# Minibinder design review: the DNA ligase D 3'-phosphoesterase domain

A methionine lies on a strand of the binding site, with aromatic side chains of the starting binder gathered around it. It belongs to the target, a DNA ligase D 3'-phosphoesterase domain-containing protein, whose site mixes hydrophobic patches with lysines and arginines. The binder has 70 residues and meets this surface mainly through two helices.

Target sequence: MDKKDNRFVVHEHHATRLHWDFRLEMPENPDGSGKIILKSWAVPKGPPDDPKTKRLAMQTPDHPQDYIDFEGTLPEGTYGAGEVIIWDSGTYELETRSDTEYKFTLHGKKLKGSYALFHPKSFGKNQFLFIKHKENQF

Starting binder: EYPILSPAEALQQFLNFIQVFGENFGIEESDGDDLKEEFLAFLRFFGNDNLEEFLDEKEEEIRRFIRRRQ

Here is the predicted structure of the unmutated complex.
Amino acid sequence: MDKKDNRFVVHEHHATRLHWDFRLEMPENPDGSGKIILKSWAVPKGPPDDPKTKRLAMQTPDHPQDYIDFEGTLPEGTYGAGEVIIWDSGTYELETRSDTEYKFTLHGKKLKGSYALFHPKSFGKNQFLFIKHKENQF
Amino acid sequence: EYPILSPAEALQQFLNFIQVFGENFGIEESDGDDLKEEFLAFLRFFGNDNLEEFLDEKEEEIRRFIRRRQ
């Protein structure tokens, strides 16, 4: 039976400044309590596609779970106005979760393998590094 | 919402980015230009558009910082 029930999406957002939004479907609280939401990061140059590429990302407010399937145009005058397209989506397995570190394996059409988002203490608020690990694990 | 940074704040945050990069992946002076472009793309996304020339002016300080961490 399929045990992959956690989803991710990457929205390509054609706003004033083109960027990608990476979102993980998960409970709002680390202990598994609360409603299911989309933990979200804006990634100005898009998610990493190989281990050499290190991306800066900004954690943004949680989005409603329903937004995971959204495509369309956000109205002018609203925050984030512009066209939103699904660039990638799939399931993931969570390995680590804390306020400063997320490690996970992605099963997308484009993004596959082991990734991390982490927030070093010396970074500004909500600033993360988004990296793809070399194929690992023994 | 991300703040508009002064030049001094931008330099400090860039040096912090370099330090974290070096601690996790190692760093050489040749990495500096790629890291600067990544950082500037991030800053421009949040409305900090006028910091490239300042970081260019600080090139020697940045290179010295990287050398001490090679």

Nothing here is measured in a lab: the structures and the effect of every change are computed predictions. Each candidate makes one or more replacements in the current lead, which is initially the starting binder.

## The Arg55 salt bridge and the Phe123 patch of the target

E38T replaces a helix 2 glutamate that rests against target Arg55 and Leu56, forming a salt bridge with the arginine and a hydrogen bond to the leucine's backbone. My read on E38T is a large predicted loss in affinity. The candidate has no reliable modelled pose, so its contacts are unknown. Threonine is short and uncharged, and losing the carboxylate that pairs with Arg55 is the likely cost.

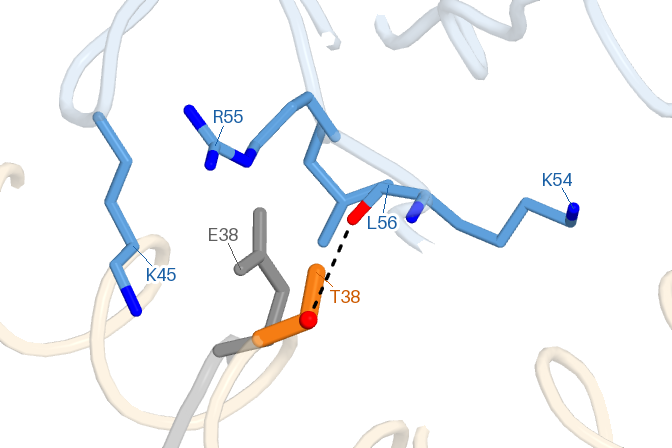
E38T beside target Lys45, Lys54, Arg55 and Leu56, with the old side chain in gray, the new one in orange and the target's residues in blue. Each close-up shows one of several predicted models, with close polar atoms joined by dashes; only those that persist from model to model count as bonds in the text.

V20F enlarges a helix 1 valine that sits against target Pro120 and Phe123. The predicted hold on the target is neither tighter nor looser, so valine stays. The ring keeps both partners and reaches target Phe118 and Leu129, while binder Tyr2 picks up target Gly124. However, binder Asn24 leaves target Phe118 and binder Phe45 leaves target Ala42, so the gains and losses may cancel.

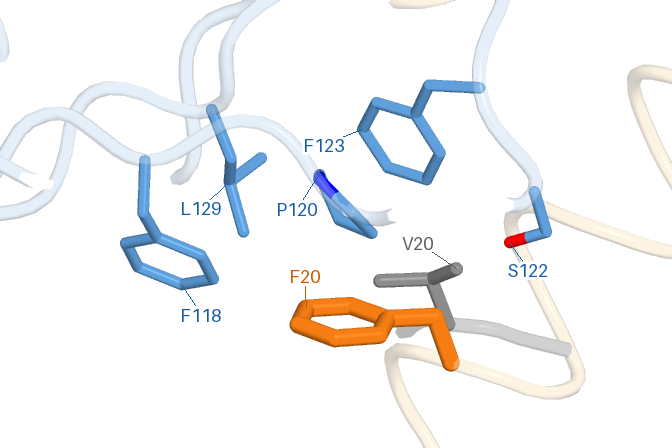
V20F among target Phe118, Pro120, Phe123 and Leu129.

V20I adds just one carbon to the same valine beside target Pro120 and Phe123. I flag it as looser than the current lead in the prediction, with no dependable pose. Size alone cannot explain this, since phenylalanine is tolerated. Perhaps the longer branched chain fits awkwardly where a flat ring can slide in.

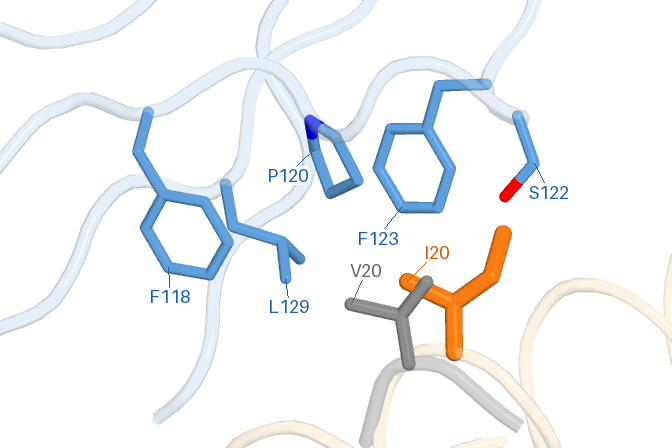
V20I with target Phe118, Pro120, Ser122 and Phe123.

## Around target Met58

F25Y+F42M changes both helices. Binder Phe25, on helix 1, touches target Lys54 and Ile131, and binder Phe42, on helix 2, covers target Pro44, Leu56, Ala57, Met58 and Gln127. Modelled against the target, this candidate loses affinity, and its placement is uncertain. The added hydroxyl may be hard to bury, or flexible methionine may fill the ring's space poorly, but the pair does not separate these explanations.

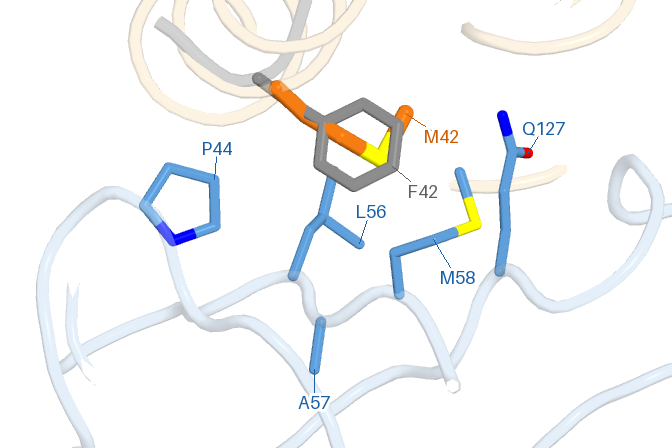
F42M against target Pro44, Leu56, Ala57, Met58 and Gln127.

Y2L replaces a tyrosine in the binder's N-terminal loop that leans on target Met58 and Gln127 and hydrogen bonds to the latter. The computed call is no real difference, and tyrosine is kept. Leucine still meets Met58 but gives up Gln127, and binder Phe45 loses target Ala42. Neither the tyrosine ring nor its hydrogen bond appears essential.

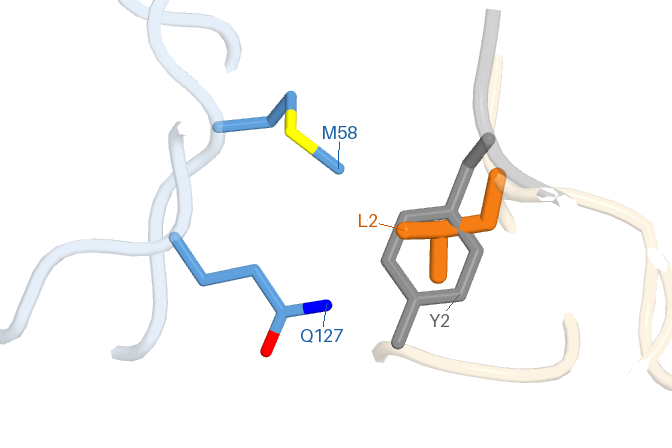
Y2L next to target Met58 and Gln127.

Y2F+E38D removes the hydroxyl from that tyrosine beside target Gln127 and shortens the glutamate that engages target Arg55 and Leu56. I read the prediction as a probable loss in affinity. There is no trustworthy pose to inspect. The tolerance of Y2L casts some suspicion on aspartate's shorter reach, but neither replacement is tested alone, and the cost may belong to the combination.

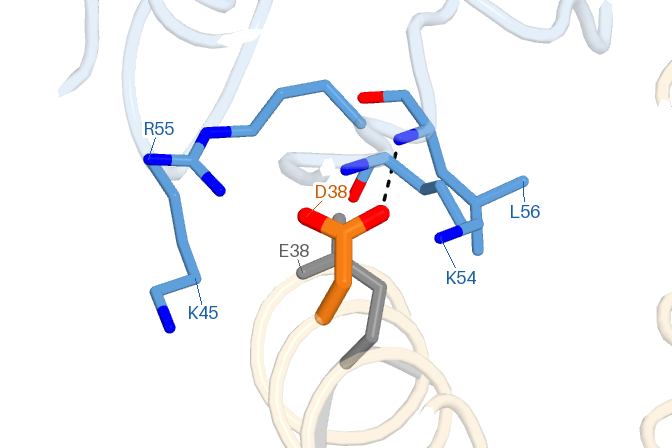
E38D near target Lys45, Lys54, Arg55 and Leu56.

## The target's Arg17 edge and the binder's periphery

F45E+D49Y alters binder Phe45, which lies on target His19, Ala42 and Pro44 from helix 2, and binder Asp49, a loop residue salt-bridged to target Arg17. The expected hold on the target is far looser, and the binder cannot be placed with confidence. One replacement puts a charge on a largely nonpolar patch and the other removes a charge pair, so either or both could be responsible.

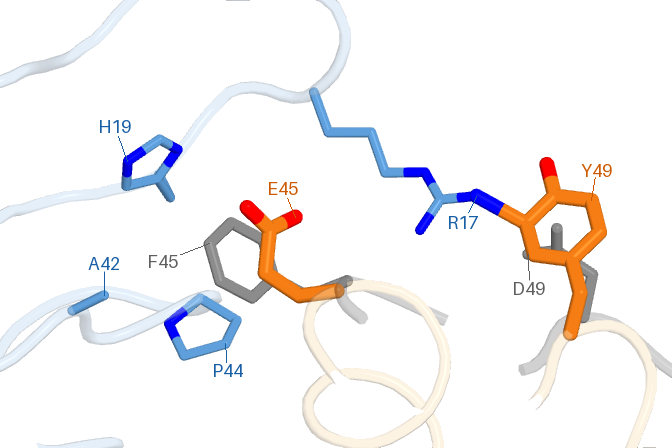
F45E+D49Y with target Arg17, His19, Ala42 and Pro44.

E1V+R44D changes binder Glu1, which has no steady target contact, and binder Arg44 on helix 2, whose backbone hydrogen bonds to target Arg17. I flag this pair as predicted to bind more loosely than the current lead. No reliable pose emerges. Aspartate could make the same backbone bond, so the old contacts do not explain the loss, although its weak preference for helices is one possibility.

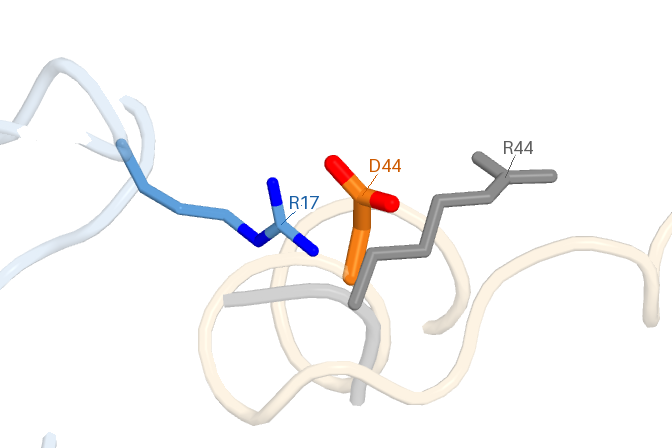
R44D beside target Arg17.

E1Q+G32Y changes the binder's first residue and a glycine in helix 2, neither in steady contact with the target. Assessed against the target, the candidate shows a large predicted gain in affinity and becomes the current lead, carrying both replacements forward. Neither new side chain makes a lasting contact, so the interface offers no direct explanation. Replacing a flexible glycine may steady helix 2, but that effect cannot be separated from removing the charge at position 1.

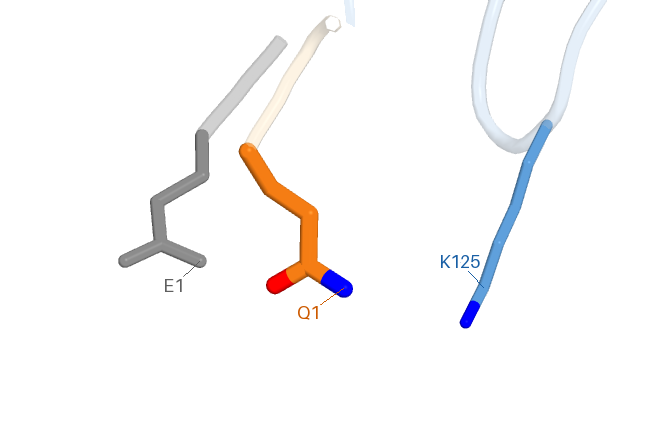
E1Q shown with target Lys125.

## Packing against target Met58 and Lys54

F46M replaces a helix 2 phenylalanine that rests on target Met58. The computed call is far better, and F46M joins the current lead. Binder Met46 keeps the same partner, while binder Asn24 and Phe25 lose contact with target Phe118. With no new contacts to explain the gain, a plausible inference is that a flexible chain conforms to Met58 better than a rigid ring does.

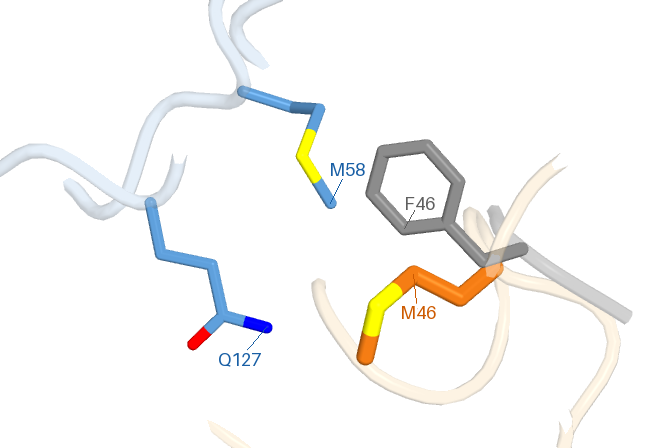
F46M alongside target Met58 and Gln127.

F21V trims a helix 1 phenylalanine that lies against target Lys54. My read on F21V is a predicted gain in affinity, and it is carried forward. Valine still touches Lys54, binder Val20 and Phe25 now reach target Phe118, and binder Glu38 also meets Lys54. The smaller side chain probably lets its neighbours settle closer to the target.

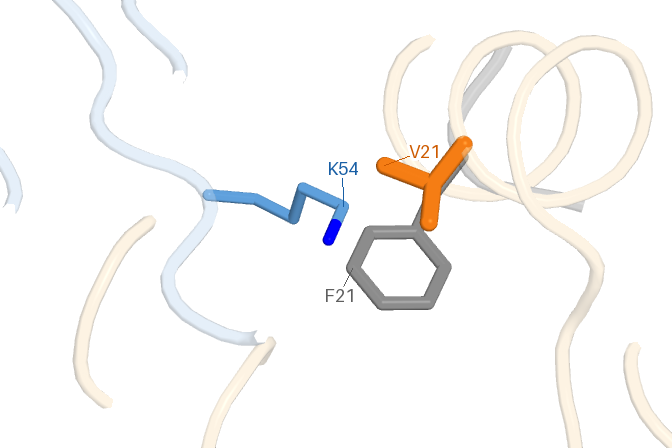
F21V against target Lys54.

V21A shortens that same side chain at target Lys54 to a methyl group. The modelled hold on the target is far looser, so the current lead keeps valine. Alanine still touches Lys54, but binder Phe25 comes away from target Phe118. Taken together, the variants suggest a preference for intermediate size, with phenylalanine crowding the interface and alanine too small to support the surrounding packing.

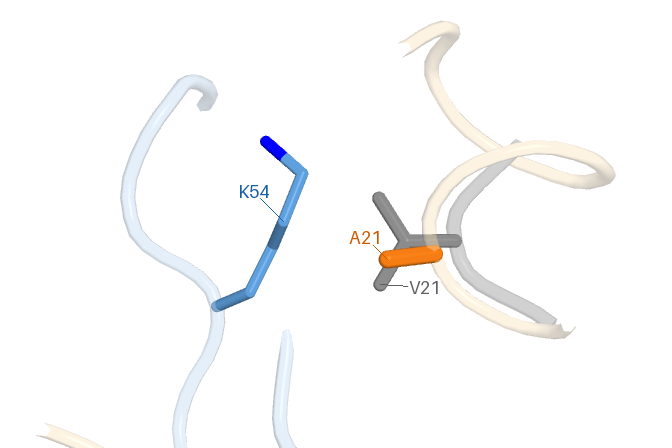
V21A against target Lys54.

## Along target Leu56

L15K+F42L pairs a change at binder Leu15, a helix 1 residue with no steady target contact, with one at binder Phe42, which spans target Pro44, Leu56, Ala57, Met58 and Gln127. I flag its predicted binding as indistinguishable from that of the current lead, and it is not adopted. Lys15 makes no lasting contact, and Leu42 retains only Leu56, Met58 and Gln127. Binder Glu38 loses its packing and hydrogen bond with target Leu56 but gains a salt bridge to target Lys45. Binder Gln13 also hydrogen bonds to target Gln127, and binder Leu35 meets target Lys54. These additions may offset the smaller footprint at position 42.

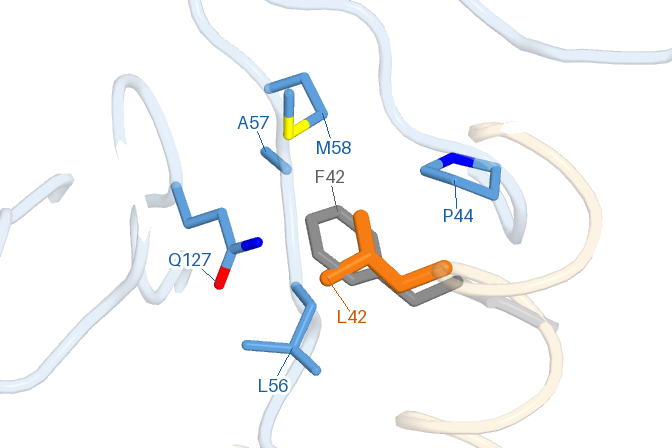
F42L among target Pro44, Leu56, Ala57, Met58 and Gln127.

Q19R+F42L combines the same replacement of that broadly packed ring with a change at binder Gln19, on helix 1 and without a steady target partner. Modelled against the target, it shows no real change in affinity, and the current lead stands. Arg19 hydrogen bonds to target Ser122, while binder Val20 loses target Phe118. Binder Leu42, Gln13, Leu35 and Glu38 behave as in the previous candidate. The repetition suggests that F42L drives this rearrangement and that the interface can absorb it.

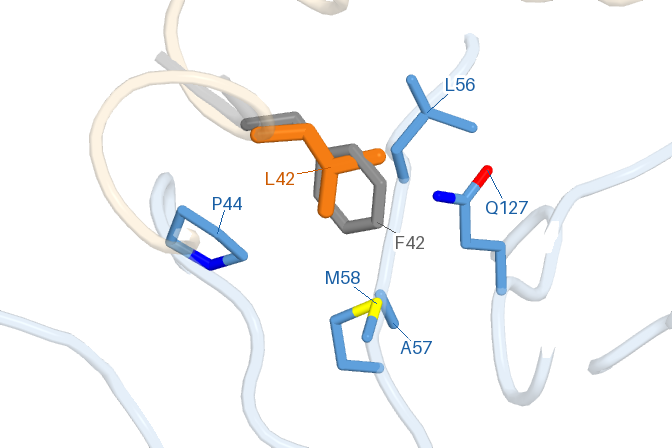
F42L with target Pro44, Leu56, Ala57, Met58 and Gln127.

E37D+E38D shortens adjacent glutamates on helix 2. Binder Glu37 only grazes target Lys45, whereas Glu38 lies against target Lys54, Arg55 and Leu56, with its salt bridge and backbone hydrogen bond. The computed call is no difference, and both glutamates stay. Asp37 remains marginal, and Asp38 keeps both polar interactions although it now rests only on Arg55. Binder Phe39 gains target Leu56 and binder Phe45 gains target Met58, while binder Phe25 loses target Leu129. A shorter acid thus seems workable at position 38 in this setting, so the result for Y2F+E38D may reflect the partner replacement or the earlier background.

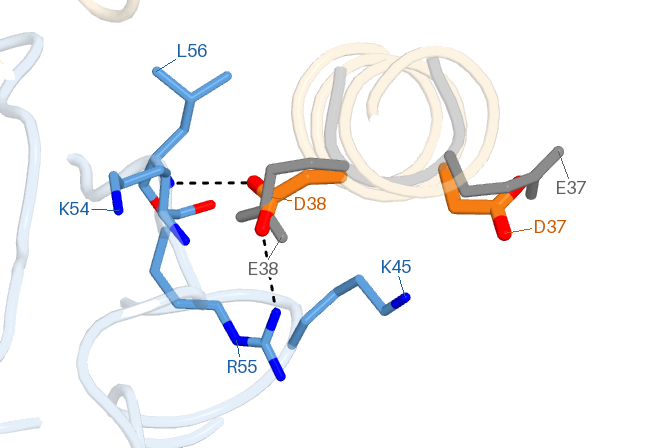
E37D+E38D beside target Lys45, Lys54, Arg55 and Leu56.

F39Y adds a hydroxyl to a helix 2 ring that just brushes target Leu56. My read is that predicted affinity hardly moves, and phenylalanine is retained. Tyrosine makes the same glancing contact, probably too peripheral for the hydroxyl to matter.

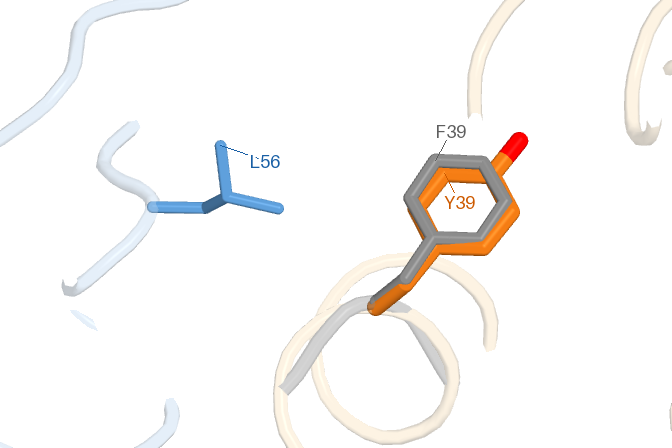
F39Y near target Leu56.

## The target's Ser122 loop

N16S shortens a helix 1 asparagine that touches target Ser122 and hydrogen bonds to its backbone. The predicted hold on the target is about the same, and asparagine stays. Serine loses the bond and only skims target Ser122 and Phe123. That bond seems to add little, perhaps because water can satisfy the loop backbone equally well.

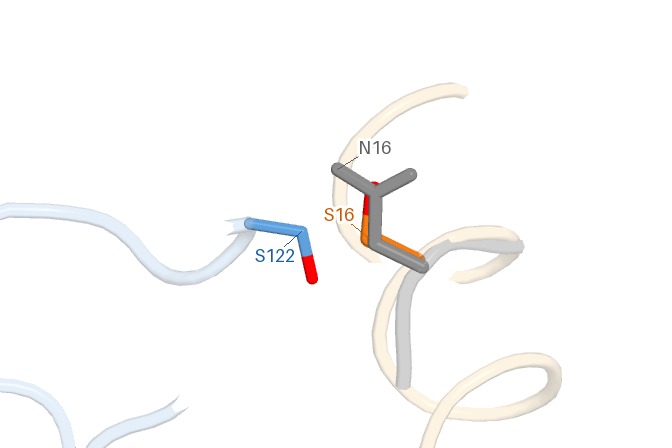
N16S next to target Ser122.

## The interface as a whole

The best design overall is E1Q+F21V+G32Y+F46M. It is predicted to bind far better than the starting binder, and its interface is modelled with confidence.

Final binder: QYPILSPAEALQQFLNFIQVVGENFGIEESDYDDLKEEFLAFLRFMGNDNLEEFLDEKEEEIRRFIRRRQ

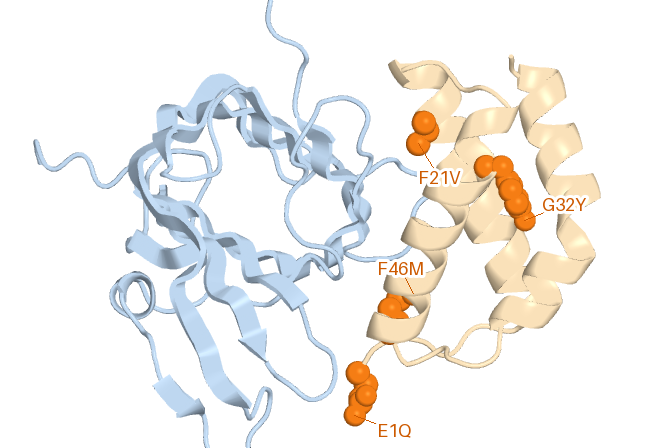
The whole final complex, with the target in pale blue, the binder in pale orange and the side chains that differ from the start as orange spheres.

On helix 2, the predictions favor an acid at binder position 38 to pair with target Arg55 and hydrogen bond to the backbone of target Leu56. Glutamate is the safer choice, since aspartate is tolerated in only one of its two pairings. Nearby they favor hydrophobic side chains: phenylalanine or leucine at position 42 over target Leu56 and Met58, and methionine in preference to phenylalanine at 46. Binder Phe45 on the target's His19 and Pro44 patch and binder Asp49 opposite target Arg17 are worth keeping together, as are binder Gln1 and Tyr32, because the evidence for each comes only as a pair.

On helix 1, the predictions favor a close fit over bulk, with valine at position 21 against target Lys54 and valine or phenylalanine at 20 against target Pro120 and Phe123. Binder Phe17 and Phe25 complete this hydrophobic face, though neither is varied alone. Binder positions 2, 16 and 39 appear to allow some latitude.

The replacements to avoid, on these predictions, are threonine at 38, alanine at 21 and isoleucine at 20, along with the pairs F25Y+F42M, Y2F+E38D, E1V+R44D and especially F45E+D49Y.